The target is a bacterial transposase IS200-like domain-containing protein.

Target sequence: MSRSIPFEINETYHVYNRGIEKRVTFESEPDYIRMMLLLLVANSSHPVTIRNLLRNYQGRTLVQLAKIFKEEVPEDKIVDVLAYCLMPNHIHLVLSQRVEGGISKYLQKVLTAYTMYFNKKYERTGVLFQGTTKSQHIDDESQYLHIFDYVHKNPISLIQSDWKEKGVRDKKKVLTFLEEYQYGSYRDFTNEKSVTRSILALNEIENLDNIKLRL

Starting minibinder sequence: MTYEELFEKVFEKFAKENSDFLSSPELIKDFYTHVLEPYNLSGLGDGNLSEEELEKMFKTAFEMFKEDYQ

Computed backbone of the complex, before any changes:
Amino acid sequence: MSRSIPFEINETYHVYNRGIEKRVTFESEPDYIRMMLLLLVANSSHPVTIRNLLRNYQGRTLVQLAKIFKEEVPEDKIVDVLAYCLMPNHIHLVLSQRVEGGISKYLQKVLTAYTMYFNKKYERTGVLFQGTTKSQHIDDESQYLHIFDYVHKNPISLIQSDWKEKGVRDKKKVLTFLEEYQYGSYRDFTNEKSVTRSILALNEIENLDNIKLRL
Amino acid sequence: MTYEELFEKVFEKFAKENSDFLSSPELIKDFYTHVLEPYNLSGLGDGNLSEEELEKMFKTAFEMFKEDYQ
Repeated sequence: MSRSIPFEINETYHVYNRGIEKRVTFESEPDYIRMMLLLLVANSSHPVTIRNLLRNYQGRTLVQLAKIFKEEVPEDKIVDVLAYCLMPNHIHLVLSQRVEGGISKYLQKVLTAYTMYFNKKYERTGVLFQGTTKSQHIDDESQYLHIFDYVHKNPISLIQSDWKEKGVRDKKKVLTFLEEYQYGSYRDFTNEKSVTRSILALNEIENLDNIKLRL
Repeated sequence: MTYEELFEKVFEKFAKENSDFLSSPELIKDFYTHVLEPYNLSGLGDGNLSEEELEKMFKTAFEMFKEDYQ
């Protein structure tokens, strides 16, 4: 049930996991939105049944589900989600632990529930993510600022695959793309009306105004 | 039988078949929690899974559960 080196309360970690064998883990917009819904509602010490939340909704876009993201914010959160980015074949999270065992519980609930959803939808069996979730303890101010920049820039690879080696070719195009990328938290940082802002514990981010992209 | 009764029946069968790992009441209870909570979050409840589909789901969840205990 526990990791060999447990996460510590009030400490911040960068967490990431990749699909097994380079598998695409988000094949359509509804898959991304399902994961974002899980990031919100799994953040609770109480059980939640996602089918009950979706009962009266016919569409599965962020706009069509906006009421859930506004109204179903758990009161009893077990982690603080500081940033997230969903890429086609991997995920990045920046998490702080609110309760003992909170990060491990949150990840187990999110990743297992998503795998169950994905396997049923695409008629597969077996694990979807690599077995060991990778984590890095963020324990100084420089690493803290860097990790937000790192996580938020991940989607650049979708429009320029060699950007890490060659630098960004068109900074304006990249900035616009990142501000519009629905499956990452940069949009939540820059747009106060973003539906998915409720996933984040923005009030727990130190010096939020200093969190800026470095293109 | 109710869907909840089917779920419990299939879980008990799965736990019995994997008693080499699920060897104590505490482990069985821990695994049950690691299945039930994600299942409710997955949106698959309310009779949408056959017995065979439940077995496949439990097997996948068990693979993930065992990784945390090794």

Every structure and outcome here comes from a prediction model rather than a measurement, and real binding may differ.

## Mutant 1: Glu37Tyr

We begin in the binder's second helix, with Glu37Tyr. In the starting design, our first incumbent, this glutamate just grazes the target's Lys105 and Lys109.

Predicted affinity falls sharply, so we keep the glutamate. The tyrosine rests against the target's Pro47, and elsewhere the binder's Leu49 loses touch with target Lys120. A negative charge near two lysines can be useful even without close contact, and an aromatic ring probably cannot make up for it.

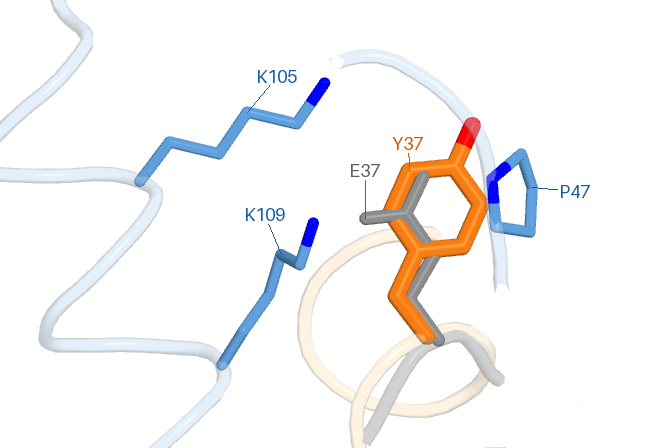
Glu37Tyr near the target's Pro47, Lys105 and Lys109, with the old side chain in gray, the new one in orange and target residues in blue. In every panel, a dashed line is a polar contact in that particular model; the description keeps to bonds found in a majority of the models.

## Mutant 2: Met64Ser

Now we move to the third helix for Met64Ser. The methionine lies across Leu111, Thr112 and Thr115, on a helix of the target.

This mutant is far less likely to bind, by the model, and we set it aside. It cannot be placed reliably on the target, so we have no new contacts to inspect. Serine is short and polar, and presumably leaves bare a patch that the long, nonpolar methionine covers.

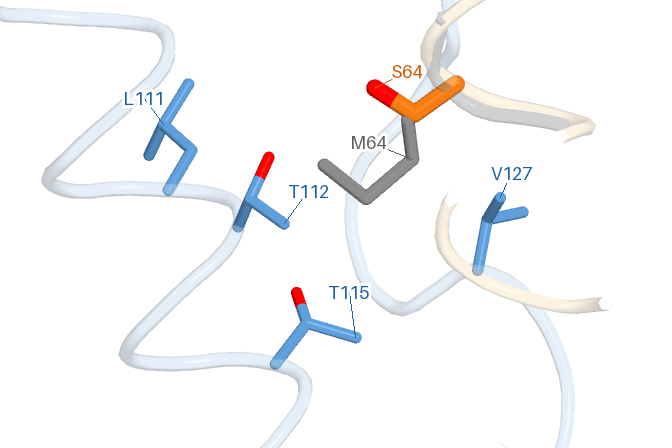
Met64Ser, laid onto the incumbent's pose, with target Leu111, Thr112, Thr115 and Val127.

## Mutant 3: Leu41Pro

Back in the second helix, we have Leu41Pro. The binder's leucine nestles among the target's Leu38, Ala42, Val48 and Lys109.

The result is a large predicted loss, and the leucine stays. The model finds no convincing arrangement for the complex. Proline cannot reach as far into a hydrophobic pocket, and it lacks the backbone NH that helps hold a helix together. Either could be responsible.

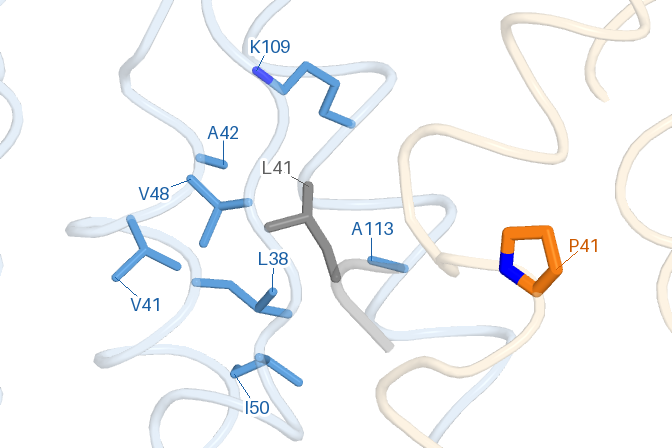
Leu41Pro, overlaid on the incumbent's pose, among target residues including Leu38, Ala42, Val48 and Lys109.

## Mutant 4: Asp46Gln

Asp46Gln lies in the loop between the binder's second and third helices. The aspartate sits against the target's Arg51 and forms a salt bridge with it.

Computed binding goes down steeply, leaving the incumbent in place. Here, too, the position of the binder becomes uncertain. Glutamine is both neutral and longer, so it probably gives up the attraction to the arginine along with the fit of a short side chain.

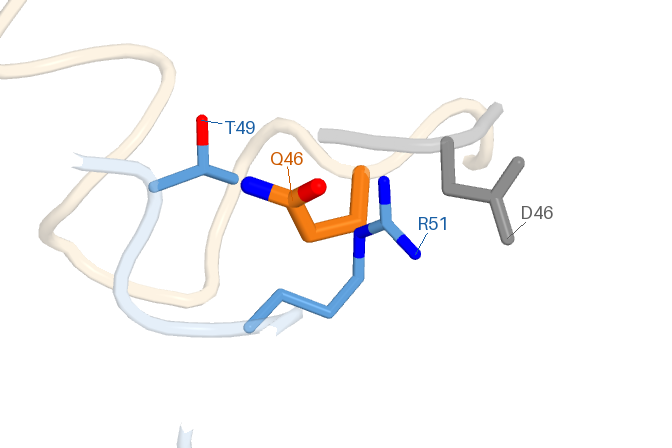
Asp46Gln, superimposed on the incumbent's pose, beside target Thr49 and Arg51.

## Mutant 5: Ala61Arg and Asp68Ser

Here two substitutions arrive together in the third helix, Ala61Arg and Asp68Ser. Ala61 brushes the target's Thr112 and Met116, while Asp68 has only faint contact with its Ser2 and Gln108.

The pair is predicted to diminish binding greatly, and neither is kept. No trustworthy pose emerges. A long, charged arginine could well crowd a space that suits alanine, but this mutant cannot separate that effect from the removal of the aspartate.

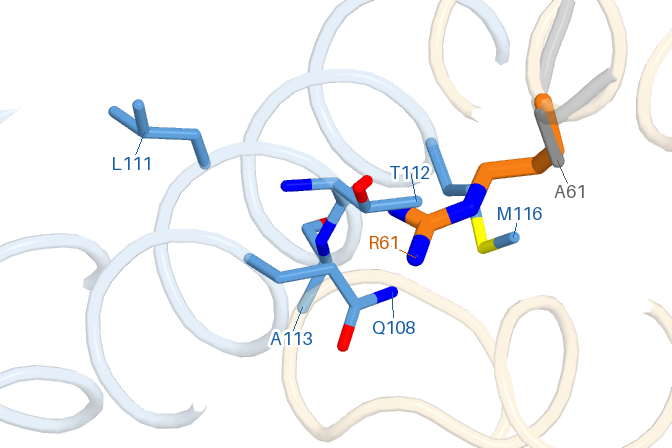
Ala61Arg, laid onto the incumbent's pose, with target Gln108, Leu111, Thr112, Ala113 and Met116.

## Mutant 6: His34Tyr

With His34Tyr we return to the second helix. The histidine leans on the target's Gln108 and also makes a backbone hydrogen bond to it.

Predicted affinity rises, and this mutant becomes the incumbent. Tyrosine preserves both interactions with Gln108 and also reaches the target's Met1, although the binder's Met64 slips away from target Leu111. The likely advantage is a larger flat ring that covers more surface while retaining a polar tip.

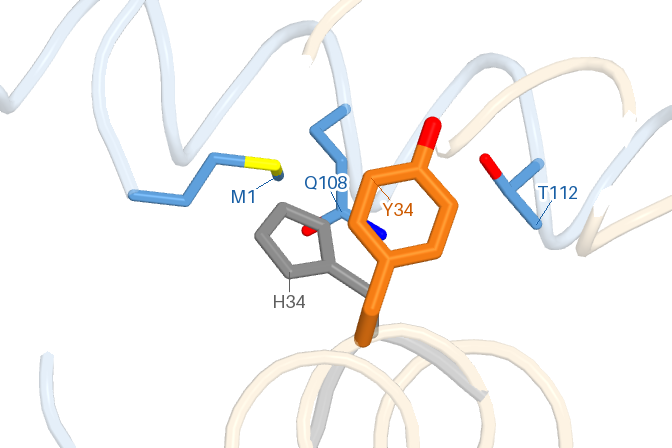
His34Tyr beside the target's Met1, Gln108 and Thr112.

## Mutant 7: Gly47Glu and Asp68Ser

On the design carrying Tyr34, we combine Gly47Glu with Asp68Ser. Gly47, in the loop, has no lasting contact with the target. Asp68, in this incumbent, forms a salt bridge with the target's Arg3.

Computed binding is essentially unchanged, so the incumbent stands. Glu47 comes to lie against target Lys120, while Ser68 makes no consistent contact. One new contact may offset one lost, or both may matter little. Either way, the salt bridge to Arg3 appears dispensable in this combination.

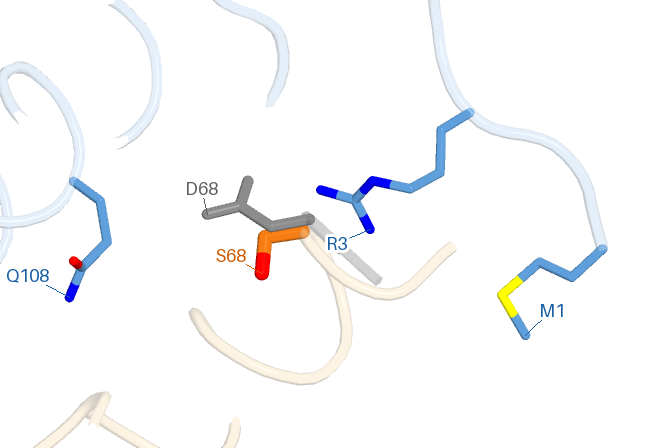
Asp68Ser with the target's Met1, Arg3 and Gln108.

## Mutant 8: Thr60Gly and Glu63Met

Thr60Gly and Glu63Met both face a target loop from the binder's third helix. Thr60 hydrogen-bonds to the backbone of the target's Gly126 and sits snugly against Gly126 and Val127. Glu63 only skims those same residues.

By the model, the mutant is much less likely to bind, and we drop both substitutions. Met63 does settle against Gly126, but Gly60 is left with a mere trace of contact there. Losing the threonine's hydrogen bond is a plausible cause, as is glycine's tendency to loosen a helix, though the methionine may share the blame.

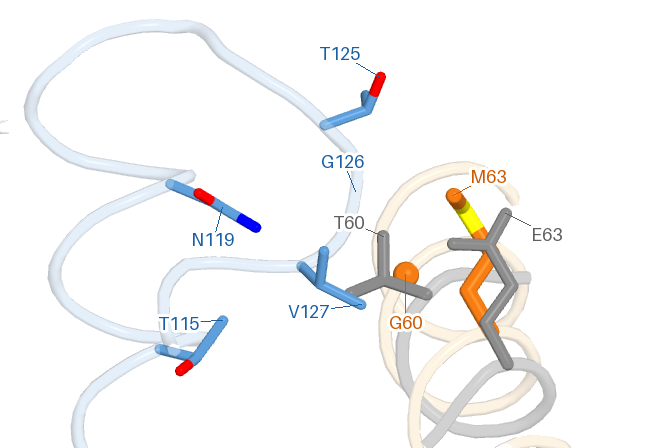
Thr60Gly and Glu63Met with target residues including Thr125, Gly126 and Val127.

## Mutant 9: Tyr34Ile

Next comes Tyr34Ile. The incumbent's tyrosine touches the target's Met1 and Gln108, with a backbone hydrogen bond to the latter.

We see a large predicted loss, and Tyr34 remains. Isoleucine still meets Gln108, but the hydrogen bond and the Met1 contact disappear, as does the salt bridge from binder Asp46 to target Arg51. A short, branched side chain seems a poor stand-in for a flat ring, and the distant change suggests a subtle shift in how the binder sits.

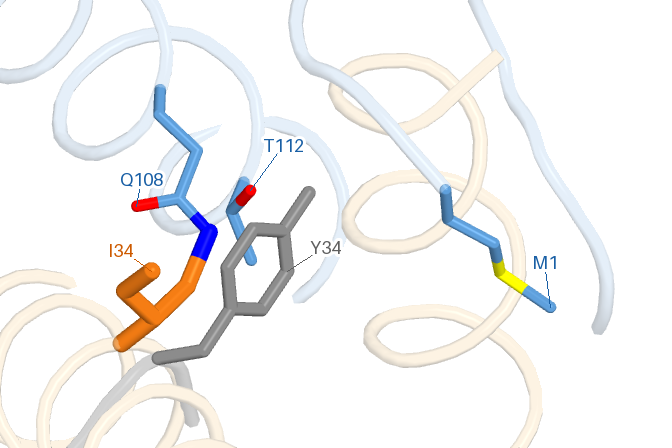
Tyr34Ile next to target Met1, Gln108 and Thr112.

## Mutant 10: Pro38Tyr

One helical turn along is Pro38Tyr. The binder's proline fits against Thr112, Ala113 and Met116 of the target.

This substitution is predicted to diminish binding severely, and it is discarded. The model cannot settle on a way to dock the mutant. The two helices come close together here, and there is probably no room for a tyrosine ring between them.

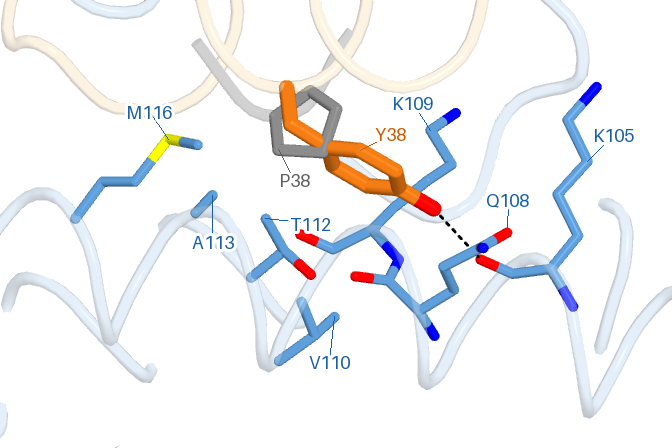
Pro38Tyr with surrounding target residues including Lys109, Thr112, Ala113 and Met116.

## Mutant 11: Leu44Phe and Thr60Gln

This mutant pairs Leu44Phe, in the loop, with Thr60Gln. Leu44 contacts the target's Met116 and Lys120, and Thr60 holds the target loop at Gly126 and Val127, including its hydrogen bond to the backbone.

Predicted affinity falls a long way, so neither substitution goes forward. Phe44 keeps the leucine's partners, whereas Gln60 leaves the loop and hydrogen-bonds to target Asn119. The binder also loses contacts from Tyr39 to target Met116 and from Lys56 to target Thr125, along with the Asp46 salt bridge. Both mutants that replace Thr60 give up its bond to Gly126, which hints that threonine has the right reach, but each carries a second substitution.

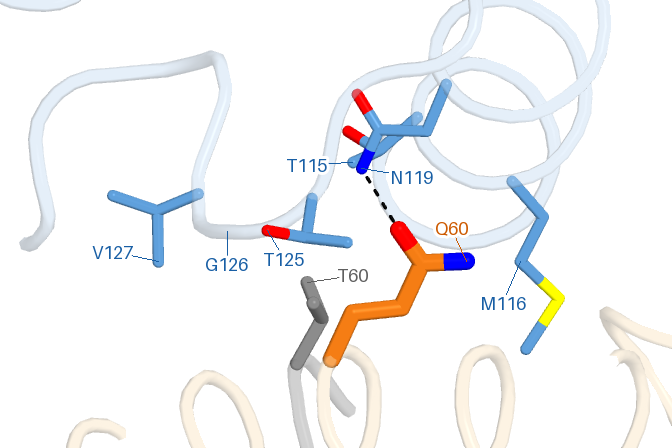
Thr60Gln among target residues including Asn119, Thr125, Gly126 and Val127.

## Mutant 12: Tyr34Phe and Met57Phe

Now two phenylalanines go in, through Tyr34Phe and Met57Phe. Tyr34 engages the target's Met1 and Gln108, while Met57, in the third helix, rests on its Met116.

Computed binding goes down, and the incumbent holds. Phe34 retains the packing and backbone hydrogen bond with Gln108 but no longer reaches Met1. Phe57 still touches Met116, yet the binder's Pro38 and Tyr39 lose that residue, and the Asp46 salt bridge breaks. The missing hydroxyl may matter, or a rigid ring at 57 may displace its neighbors around Met116; we cannot tell which.

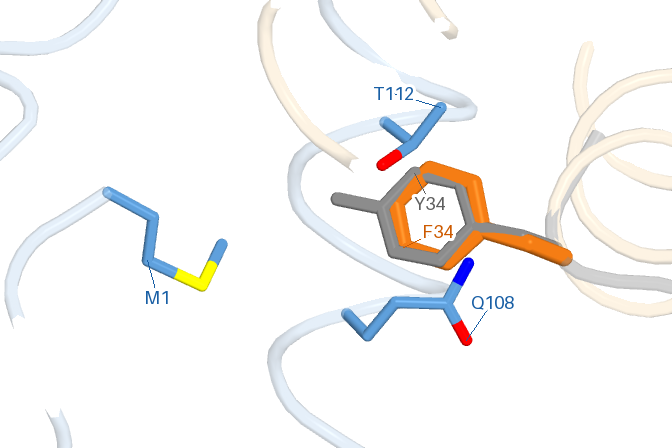
Tyr34Phe with the target's Met1, Gln108 and Thr112.

## Mutant 13: Asp46Glu and Asp68Ser

Here we change two aspartates, with Asp46Glu and Asp68Ser. In the incumbent, they form salt bridges with the target's Arg51 and Arg3, respectively.

The mutant is less likely to bind, by the model, and both aspartates stay. Glu46 lies against Arg51 without forming the salt bridge, and Ser68 has no stable partner. Since Asp68Ser was tolerated alongside Gly47Glu, suspicion leans toward position 46, though this is not a clean test. Taken with Asp46Gln, it suggests that the arginine needs the right length as well as the right charge.

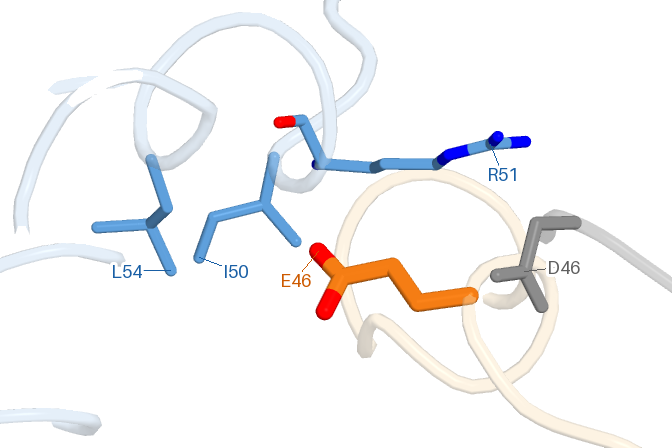
Asp46Glu near target Ile50, Arg51 and Leu54.

## Mutant 14: Pro38Gly and Gly47Glu

We now pair Pro38Gly with Gly47Glu. Pro38 presses against the target's Thr112, Ala113 and Met116, and Gly47 has no regular partner on the target.

Together they are predicted to boost binding, and we carry both forward in a new incumbent. Gly38 makes only light contact with the proline's former partners, while Glu47 forms a salt bridge with target Lys120. Elsewhere, binder Glu37 gains a hydrogen bond to target Gln108, and Met64 gains contact with target Leu111 and Thr115. In exchange, the binder gives up Tyr34's backbone hydrogen bond to Gln108, Tyr39's contact with Met116 and Leu41's with Ala42.

Removing the proline may let the helix settle differently, which would fit the idea that space at 38 is tight. The new salt bridge may help too. Neither substitution was tested alone, so the credit belongs to the pair.

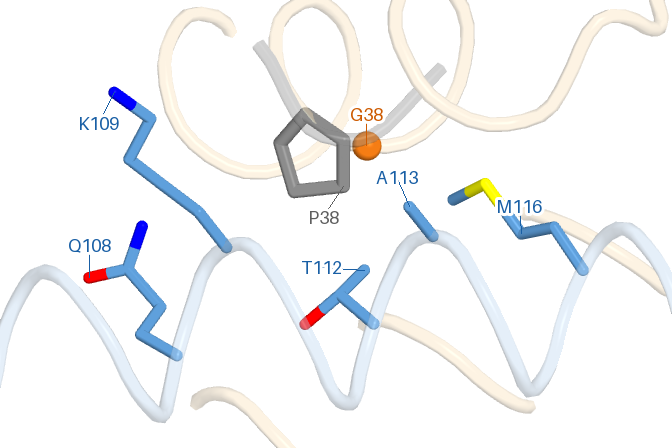
Pro38Gly with the target's Gln108, Lys109, Thr112, Ala113 and Met116.

## Mutant 15: Glu8Asp

Glu8Asp takes us to the binder's first helix, where the glutamate makes no sustained contact with the target.

Predicted affinity holds about level, and we keep the incumbent. The aspartate also stays clear of the target, so shortening this side chain while preserving its charge probably changes little at the interface.

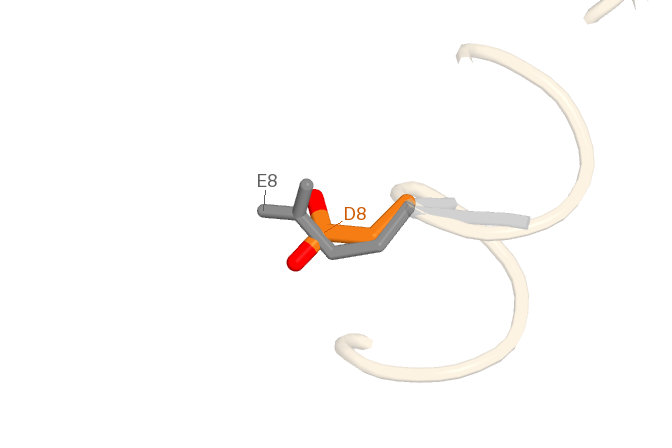
Glu8Asp, with no target residue close enough to be drawn.

## What the predictions favor

The best design overall is mutant 14, which carries His34Tyr, Pro38Gly and Gly47Glu. Its predicted binding is far better than the starting design's, and its interface is modelled with confidence.

Final sequence: MTYEELFEKVFEKFAKENSDFLSSPELIKDFYTYVLEGYNLSGLGDENLSEEELEKMFKTAFEMFKEDYQ

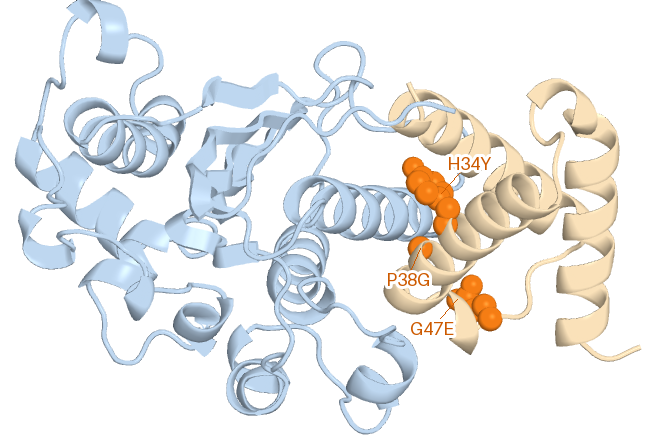
The whole final complex, with the target in pale blue, the binder in pale orange and the side chains that differ from the start as orange spheres.

For this target, the predictions favor a nonpolar core: the binder's Leu41 among target Leu38, Val48 and Lys109, and its Met64 across target Leu111, Thr112 and Thr115. Binder Leu44 and Met57 cover target Met116. Position 34 does best with tyrosine, which in the final model lies against target Gln108 and hydrogen-bonds to Thr112. Positions 38 and, less certainly, 61 appear to need small side chains.

Around that core, the model favors acidic binder residues facing the target's basic ones: Glu37 at Lys105, the short Asp46 at Arg51, and Glu47 and Glu53 at Lys120. Hydrogen bonds complete the interface, with binder Thr60 reaching the backbone of target Gly126. The backbones of binder Asn40 and Ser42, neither of them varied, bond to target Ile50 and Arg34.

The predictions argue against bulk at 38, proline at 41, a small polar residue at 64 and a branched aliphatic one at 34. They also discourage trading the acids at 37 and 46 for neutral residues and, more tentatively, lengthening Asp46 or replacing Thr60.